The target was an HPr family phosphocarrier protein from an Oscillospiraceae bacterium.

Target sequence: MTIRFASVNDIKEFVSIATVQPFSIRVDDGEHCVNATSFMEMCTLDFRKPLAVDAGSAENEAQLALAAQNYIAS

Starting minibinder: SIVEIFMEMFKRFLRRFRKSVSGRKRELFERLKERYEKKLREILKRFIKQFEEEMKAKGKKAKKEDEEKLVSQLKLIMENFMEEFIEVIEKHN

Computed backbone of the complex, before any changes:
């Protein structure tokens, strides 16, 4: 799935959501792929671009998509 | 510069926190300190550059409100770096 952020507050909220999930989540801007549970790492991504999310399985992605609805890009 | 103001605040935080770090964790502290300082500086510079580009694209008048919003975002970044740094050090065993 693909996500987008409009502010630093969005990033912090997404990191909080990712941190409570029982599976690993990585986020990729096409040049860097980082751990979604680290705010510092997430800040290294280019937020002007849509970001690719990998939660390991389709079931995990569906669960994450429900929790992070506000950040899903079309 | 605003970058150096935030970096000095972060370095002061590190100096205070170091006093509470046990000798066993001091090596980890020093490695993470260098990494976090480098990344914080890079990220602050990038946000300022993006802000400047955005203001030019919008007809080039930065209002006081826009500048206050930028400063608020930079502060939030620094504060979250501090929180994460503490968590990483304290949870390391």
């Amino acid at each position: 799935m693909t996500i987008r952020f409009a502010s630093v507050n969005d990033i912090k909220e997404f990191v909080s959501i990712a941190t409570v999930q029982p599976f690993s989540i990585r986020v990729d801007d096409g040049e860097h792929c980082v751990n979604a549970t680290s705010f510092m790492e997430m800040c290294t991504l280019d937020f002007r671009k849509p970001l690719a999310v990998d939660a390991g399985s389709a079931e995990n992605e569906a669960q994450l998509a429900l929790a992070a609805q506000n950040y899903i890009a079309s | 510069s605003i970058v150096e103001i935030f970096m000095e605040m972060f370095k002061r935080f590190l100096r205070r926190f170091r006093k509470s770090v046990s000798g066993r964790k001091r090596e980890l502290f020093e490695r993470l300190k260098e990494r976090y300082e480098k990344k914080l500086r890079e990220i602050l510079k990038r946000f300022i550059k993006q802000f400047e580009e955005e203001m030019k694209a919008k007809g080039k008048k930065a209002k006081k409100e826009d500048e206050e919003k930028l400063v608020s975002q930079l502060k939030l970044i620094m504060e979250n770096f501090m929180e994460e740094f503490i968590e990483v050090i304290e949870k390391h065993n």

All structures and binding outcomes here are computed predictions, not measurements.

The first candidate, carrying K39->A, I77->H and E83->H, was predicted to bind less readily than the starting design, which stayed the parent. The binder sat in a different pose. Position 39 in its helix 2 no longer packed on target M40, and position 77 in helix 3 left target V8 and F39. H83 lay against target F39 instead of forming a salt bridge with target K12.

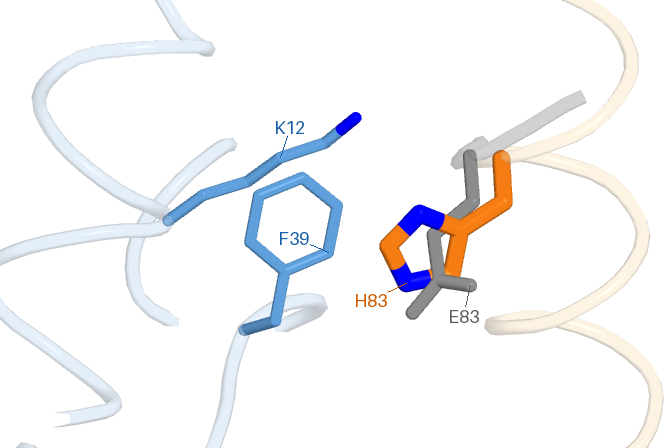
E83->H near target K12 and F39, with the old binder laid onto the new pose, the old side chain gray, the new one orange and target residues blue. Dashes in these pictures mark polar contacts in a single prediction; the text follows the consensus of the predictions, so the two can differ.

L76->I, I77->Q and E84->L, all in helix 3, left a far weaker predicted binder and were dropped. The pose changed, and none of the new residues held a steady contact. Gone were L76's packing on target V8 and N9, I77's on V8 and F39, and E84's hydrogen bonds to target S38 and the F39 backbone, which a leucine side chain cannot make.

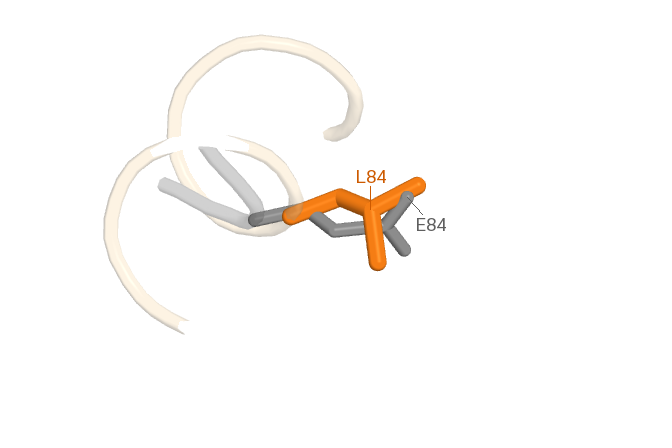
E84->L, with the old binder laid onto the new pose and no target residue close enough to draw.

The expected effect of E84->R alone on affinity was strongly detrimental, and the parent stood. The candidate could not be placed on the target with confidence. Glutamate had accepted hydrogen bonds where target S38 leads into a helix. Exposed backbone NH groups at the start of a helix welcome a carboxylate, so a long, positive donor was probably a poor match.

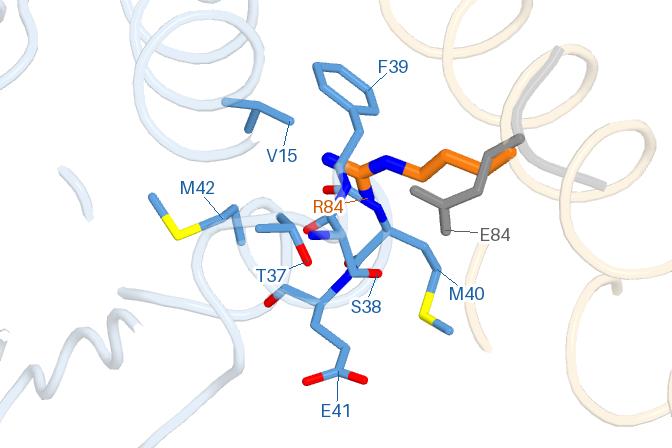
E84->R laid onto the earlier pose, beside target T37, S38, F39, M40 and E41.

L76->F in helix 3 greatly strengthened predicted binding, and this candidate became the parent. Leucine had reached target V8 and N9, while the ring also covered target K12 and F39, plausibly burying more nonpolar surface. Elsewhere, binder R35 gained a salt bridge with target E41, E53 lost its bridge with target R48, and Q73 eased off target V8.

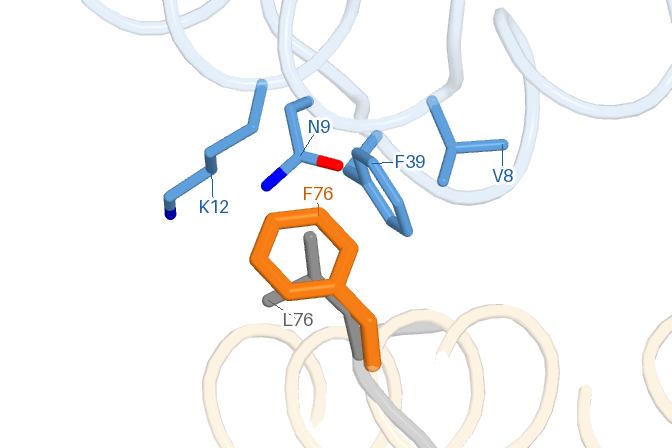
L76->F against target V8, N9, K12 and F39.

With N80->G, E87->S and V88->K, the modelled grip neither tightened nor loosened appreciably, so the parent was kept. N80 had hydrogen-bonded to target K12 and packed on K12 and F39, whereas glycine only grazed them. Positions 87 and 88, further along helix 3, made no steady contact before or after. The asparagine seemed dispensable, perhaps because F76 covered the same residues.

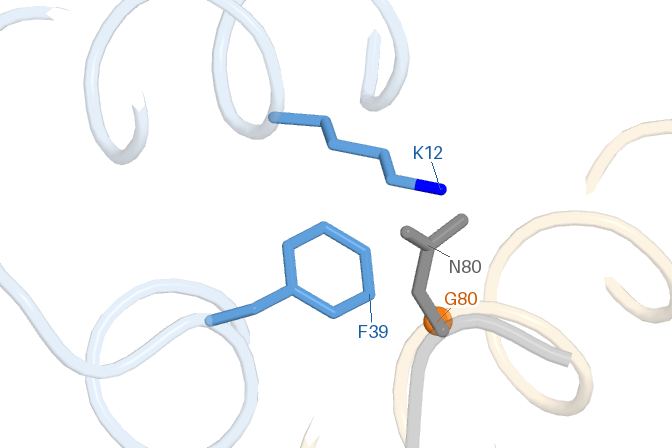
N80->G beside target K12 and F39.

Given I43->V, Q50->W and N80->G, the binder was predicted to bind more readily, and it became the parent. In helix 2, V43 kept the contact with target C43 and added T44. Q50 had touched only target R48, but tryptophan spread across the target loop of D46, F47 and R48, and binder E53 regained its salt bridge with R48. G80 again made little contact. The broad indole was a likely contributor, though it was not tested alone.

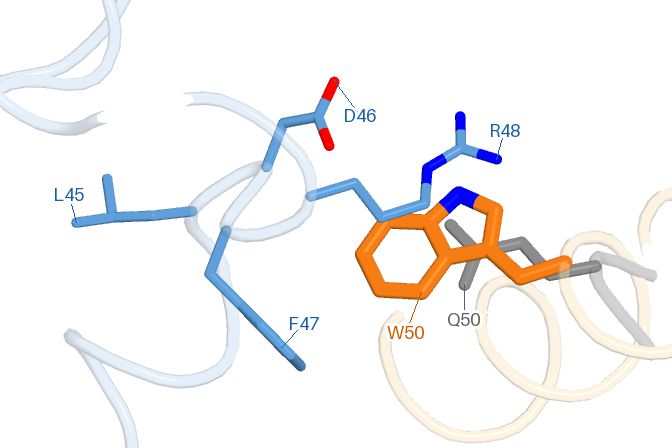
Q50->W along target L45, D46, F47 and R48.

W50->Q, A62->P and E84->D left a weaker predicted binder and were not kept. Position 50 fell back to target R48 alone, and the E53 salt bridge disappeared. In this parent, E84 hydrogen-bonded to target S38 and the backbones of F39 and M40. The shorter aspartate kept only the M40 bond, while packing on F39. Binder F76 also lost target F39. Loop position 62 made no steady contact either way, so the losses at 50 and 84 were the likelier causes.

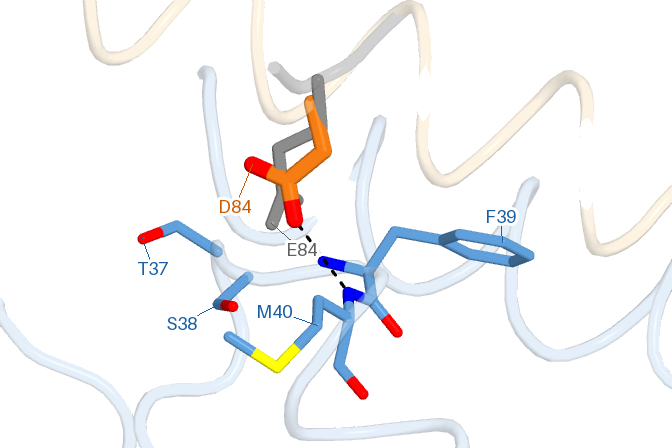
E84->D beside target T37, S38, F39 and M40.

R46->M in helix 2 had essentially no expected effect on affinity, and the parent stayed. Arginine had packed on target T44 and hydrogen-bonded to the backbone of C43, T44 and L45, where a target helix ends. Methionine merely brushed those residues. The bonds apparently added little overall, perhaps because water satisfied those backbone groups about as well.

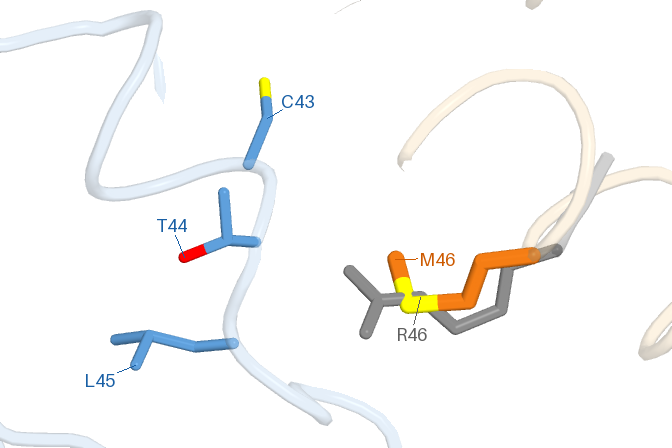
R46->M beside target C43, T44 and L45.

Q73->R, F76->E and I77->T in helix 3 weakened predicted binding and were discarded. R73 packed on target V8, which glutamine had scarcely reached. However, E76 lost target K12 and only skimmed V8, N9 and F39, and T77 traded isoleucine's packing on V8 for faint contacts with V8, F39 and C43. Small or charged polar groups probably covered this largely nonpolar patch poorly.

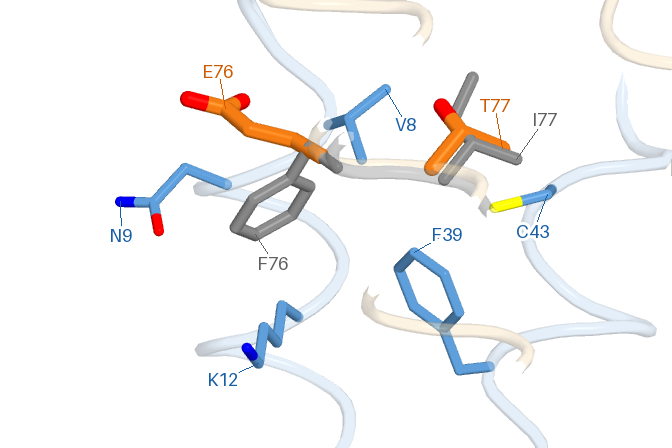
F76->E and I77->T near target V8, N9, K12, F39 and C43.

Under R46->L, E53->G and F81->M, the modelled grip loosened, and the parent remained. L46 made only a glancing contact with target T44, and G53 gave up the salt bridge with target R48. In helix 3, F81 had packed on target F39, M40 and C43, but methionine reached only M40. Since R46->M had been tolerated, the other swaps were the stronger suspects.

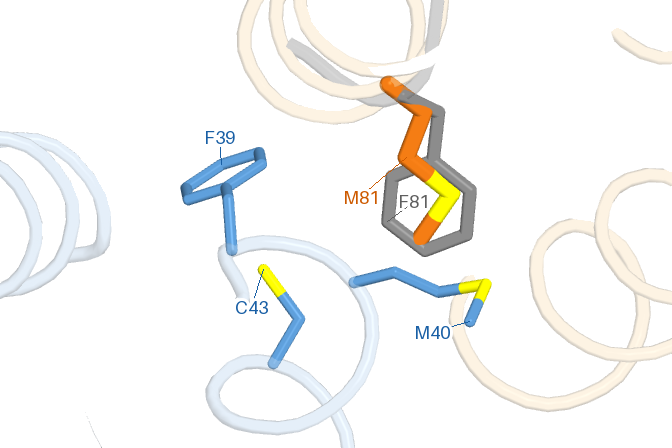
F81->M beside target F39, M40 and C43.

Carrying R35->E, G59->K and E79->N, the binder was predicted to bind about as before, and the swaps were not adopted. In helix 2, E35 lost arginine's salt bridge with target E41 and most of its contact with M40. Binder E84 also lost its bond to the target M40 backbone. Positions 59 and 79 had no steady contacts in either design. The E41 bridge therefore looked optional.

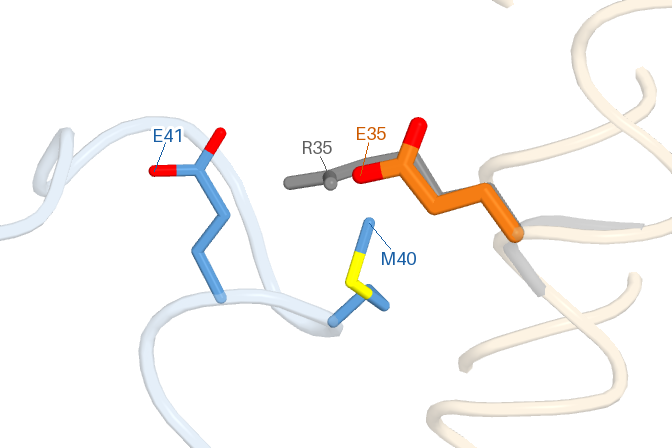
R35->E near target M40 and E41.

F81->L by itself left a weaker predicted binder, so phenylalanine stayed. Leucine still packed on target F39 and M40 but no longer reached C43, which methionine had also missed. Being nonpolar was apparently not enough here, and the ring's shape and reach seemed to matter.

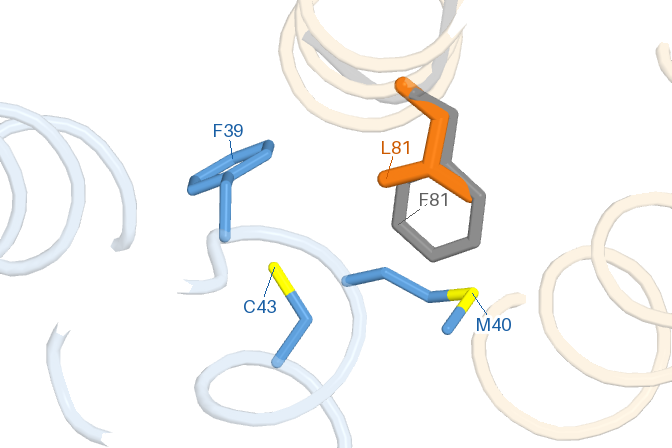
F81->L beside target F39, M40 and C43.

The expected effect of R46->D, F47->R and E83->K on affinity was detrimental, and none was kept. D46 made no steady contact. The binder's F47 had packed on target V8 and F47, whereas R47 kept only the latter and added a hydrogen bond to the target C43 backbone. K83 put a positive charge near target K12 in place of the salt bridge, a plausible source of repulsion.

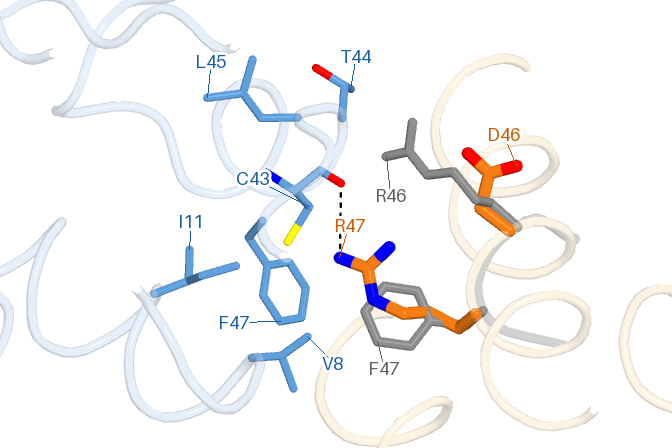
F47->R and R46->D near target V8, I11, C43, T44, L45 and F47.

V43->L, E83->Y and E84->N greatly weakened predicted binding, and the parent was retained. No reliable pose emerged, so new contacts could not be read. V43 had packed on target C43 and T44. The other swaps removed the carboxylates that engaged target K12 and the S38 to M40 stretch. The result echoed earlier losses at position 84 without isolating that swap.

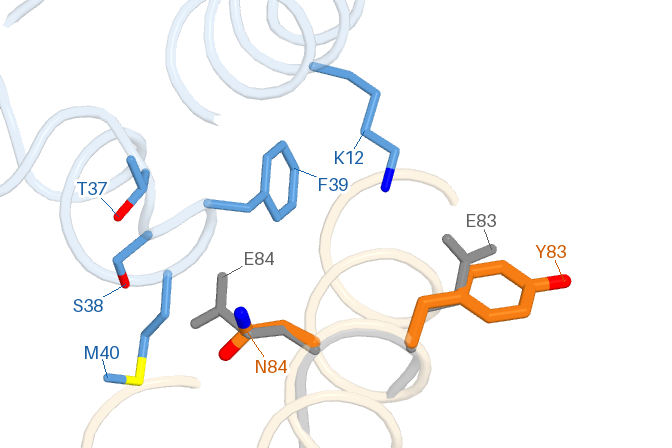
E84->N and E83->Y near target K12, T37, S38, F39 and M40.

With Y36->H, F76->Y and E83->R, the modelled grip loosened sharply, and the candidate was set aside. H36 in helix 2 still packed on target M40, and Y76 touched the same target residues as phenylalanine. The clearest change was R83, which again set like charges together at target K12. That may have contributed, but the contacts did not explain why the drop was so large.

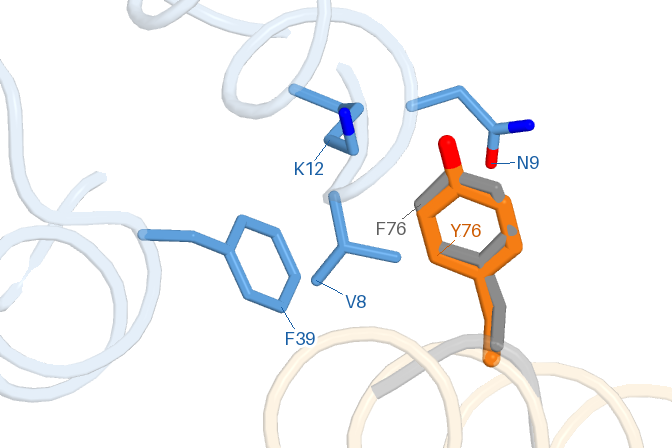
F76->Y against target V8, N9, K12 and F39.

Given R46->K, F47->I and M82->K, the binder was predicted to bind more readily, and it became the parent. K46 kept the hydrogen bonds to the target backbone at C43, T44 and L45 but lost the packing on T44. I47 stayed on target F47 and left V8, which binder Q73 now packed against. Position 82 had no steady contact before or after. These small shifts offered no clear reason for the gain.

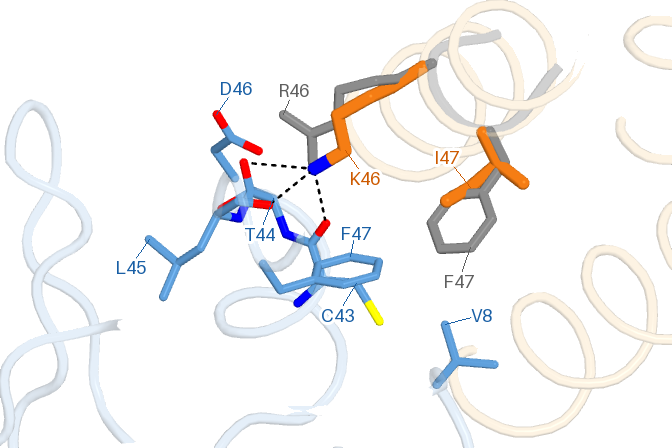
R46->K and F47->I near target V8, C43, T44, L45, D46 and F47.

K39->E, F76->L and E84->R left a far weaker predicted binder and were dropped. The model found no dependable pose. In the parent, K39 had packed on target M40, F76 had covered target V8, N9, K12 and F39, and E84 had bonded to target S38 and F39. F76->L undid an earlier gain, and E84->R had already unsettled the pose by itself.

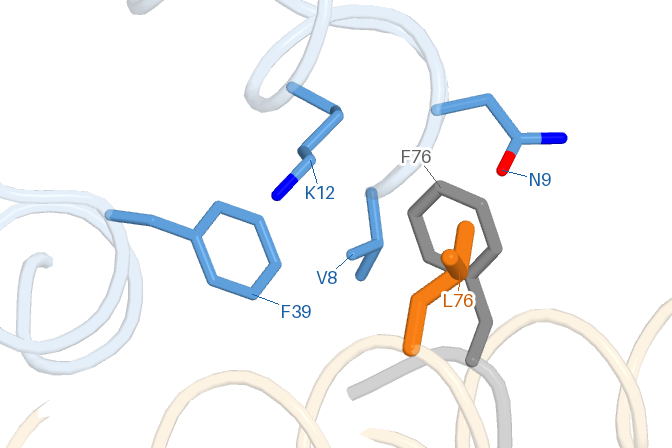
F76->L near target V8, N9, K12 and F39.

The expected effect of I47->N, Q73->H and F81->W on affinity was strongly detrimental, and the parent held. N47 hardly touched target F47, while H73 packed on both it and target V8. W81 kept target F39, M40 and C43, but binder R35 came off M40, and K46 lost its backbone bonds to C43 and L45. The bulkier ring may have pushed helix 2 away, or the polar N47 may have anchored it poorly.

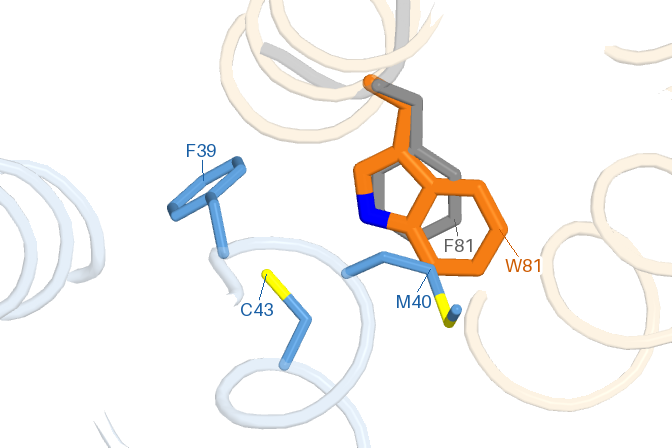
F81->W against target F39, M40 and C43.

The best design carried I43->V, R46->K, F47->I, Q50->W, L76->F, N80->G and M82->K. Its modelled interface was confident, and it was predicted to bind far better than the start.

Final sequence: SIVEIFMEMFKRFLRRFRKSVSGRKRELFERLKERYEKKLREVLKKIIKWFEEEMKAKGKKAKKEDEEKLVSQLKFIMEGFKEEFIEVIEKHN

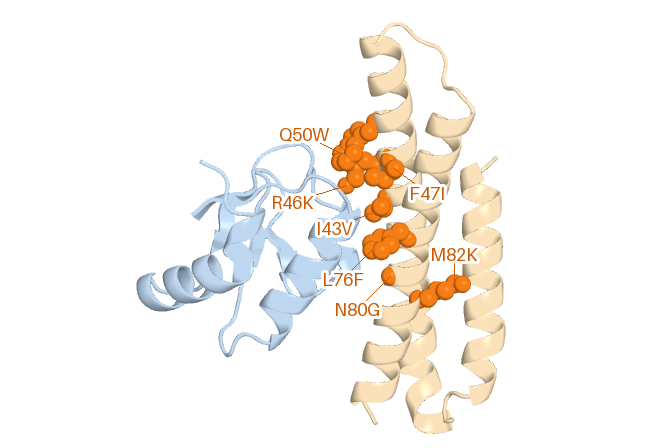
The final complex, with the target pale blue, the binder pale orange and side chains that differ from the start as orange spheres.

On binder helix 3, the predictions favored phenylalanine at 76, over target V8, N9, K12 and F39, and at 81, over target F39, M40 and C43. They also favored glutamate at 84, accepting hydrogen bonds from target S38 and the adjoining backbone. These positions had the firmest support, from single swaps. Grouped swaps suggested keeping a nonpolar residue at 77 against target V8 and glutamate at 83 opposite target K12.

On helix 2, the favored design placed Y36 and K39 on target M40, a compact nonpolar residue at 43 on target C43 and T44, and a nonpolar one at 47 on target F47. Tryptophan at 50 covered the target's D46 to R48 loop, with E53 pairing with R48. The polar contacts from binder positions 35, 46 and 80 appeared less important.

The predictions disfavored replacing E84, especially with arginine, and exchanging either phenylalanine for leucine. With less certainty, they argued against positive charge at 83, polar residues at 47, 76 or 77, and methionine or tryptophan at 81.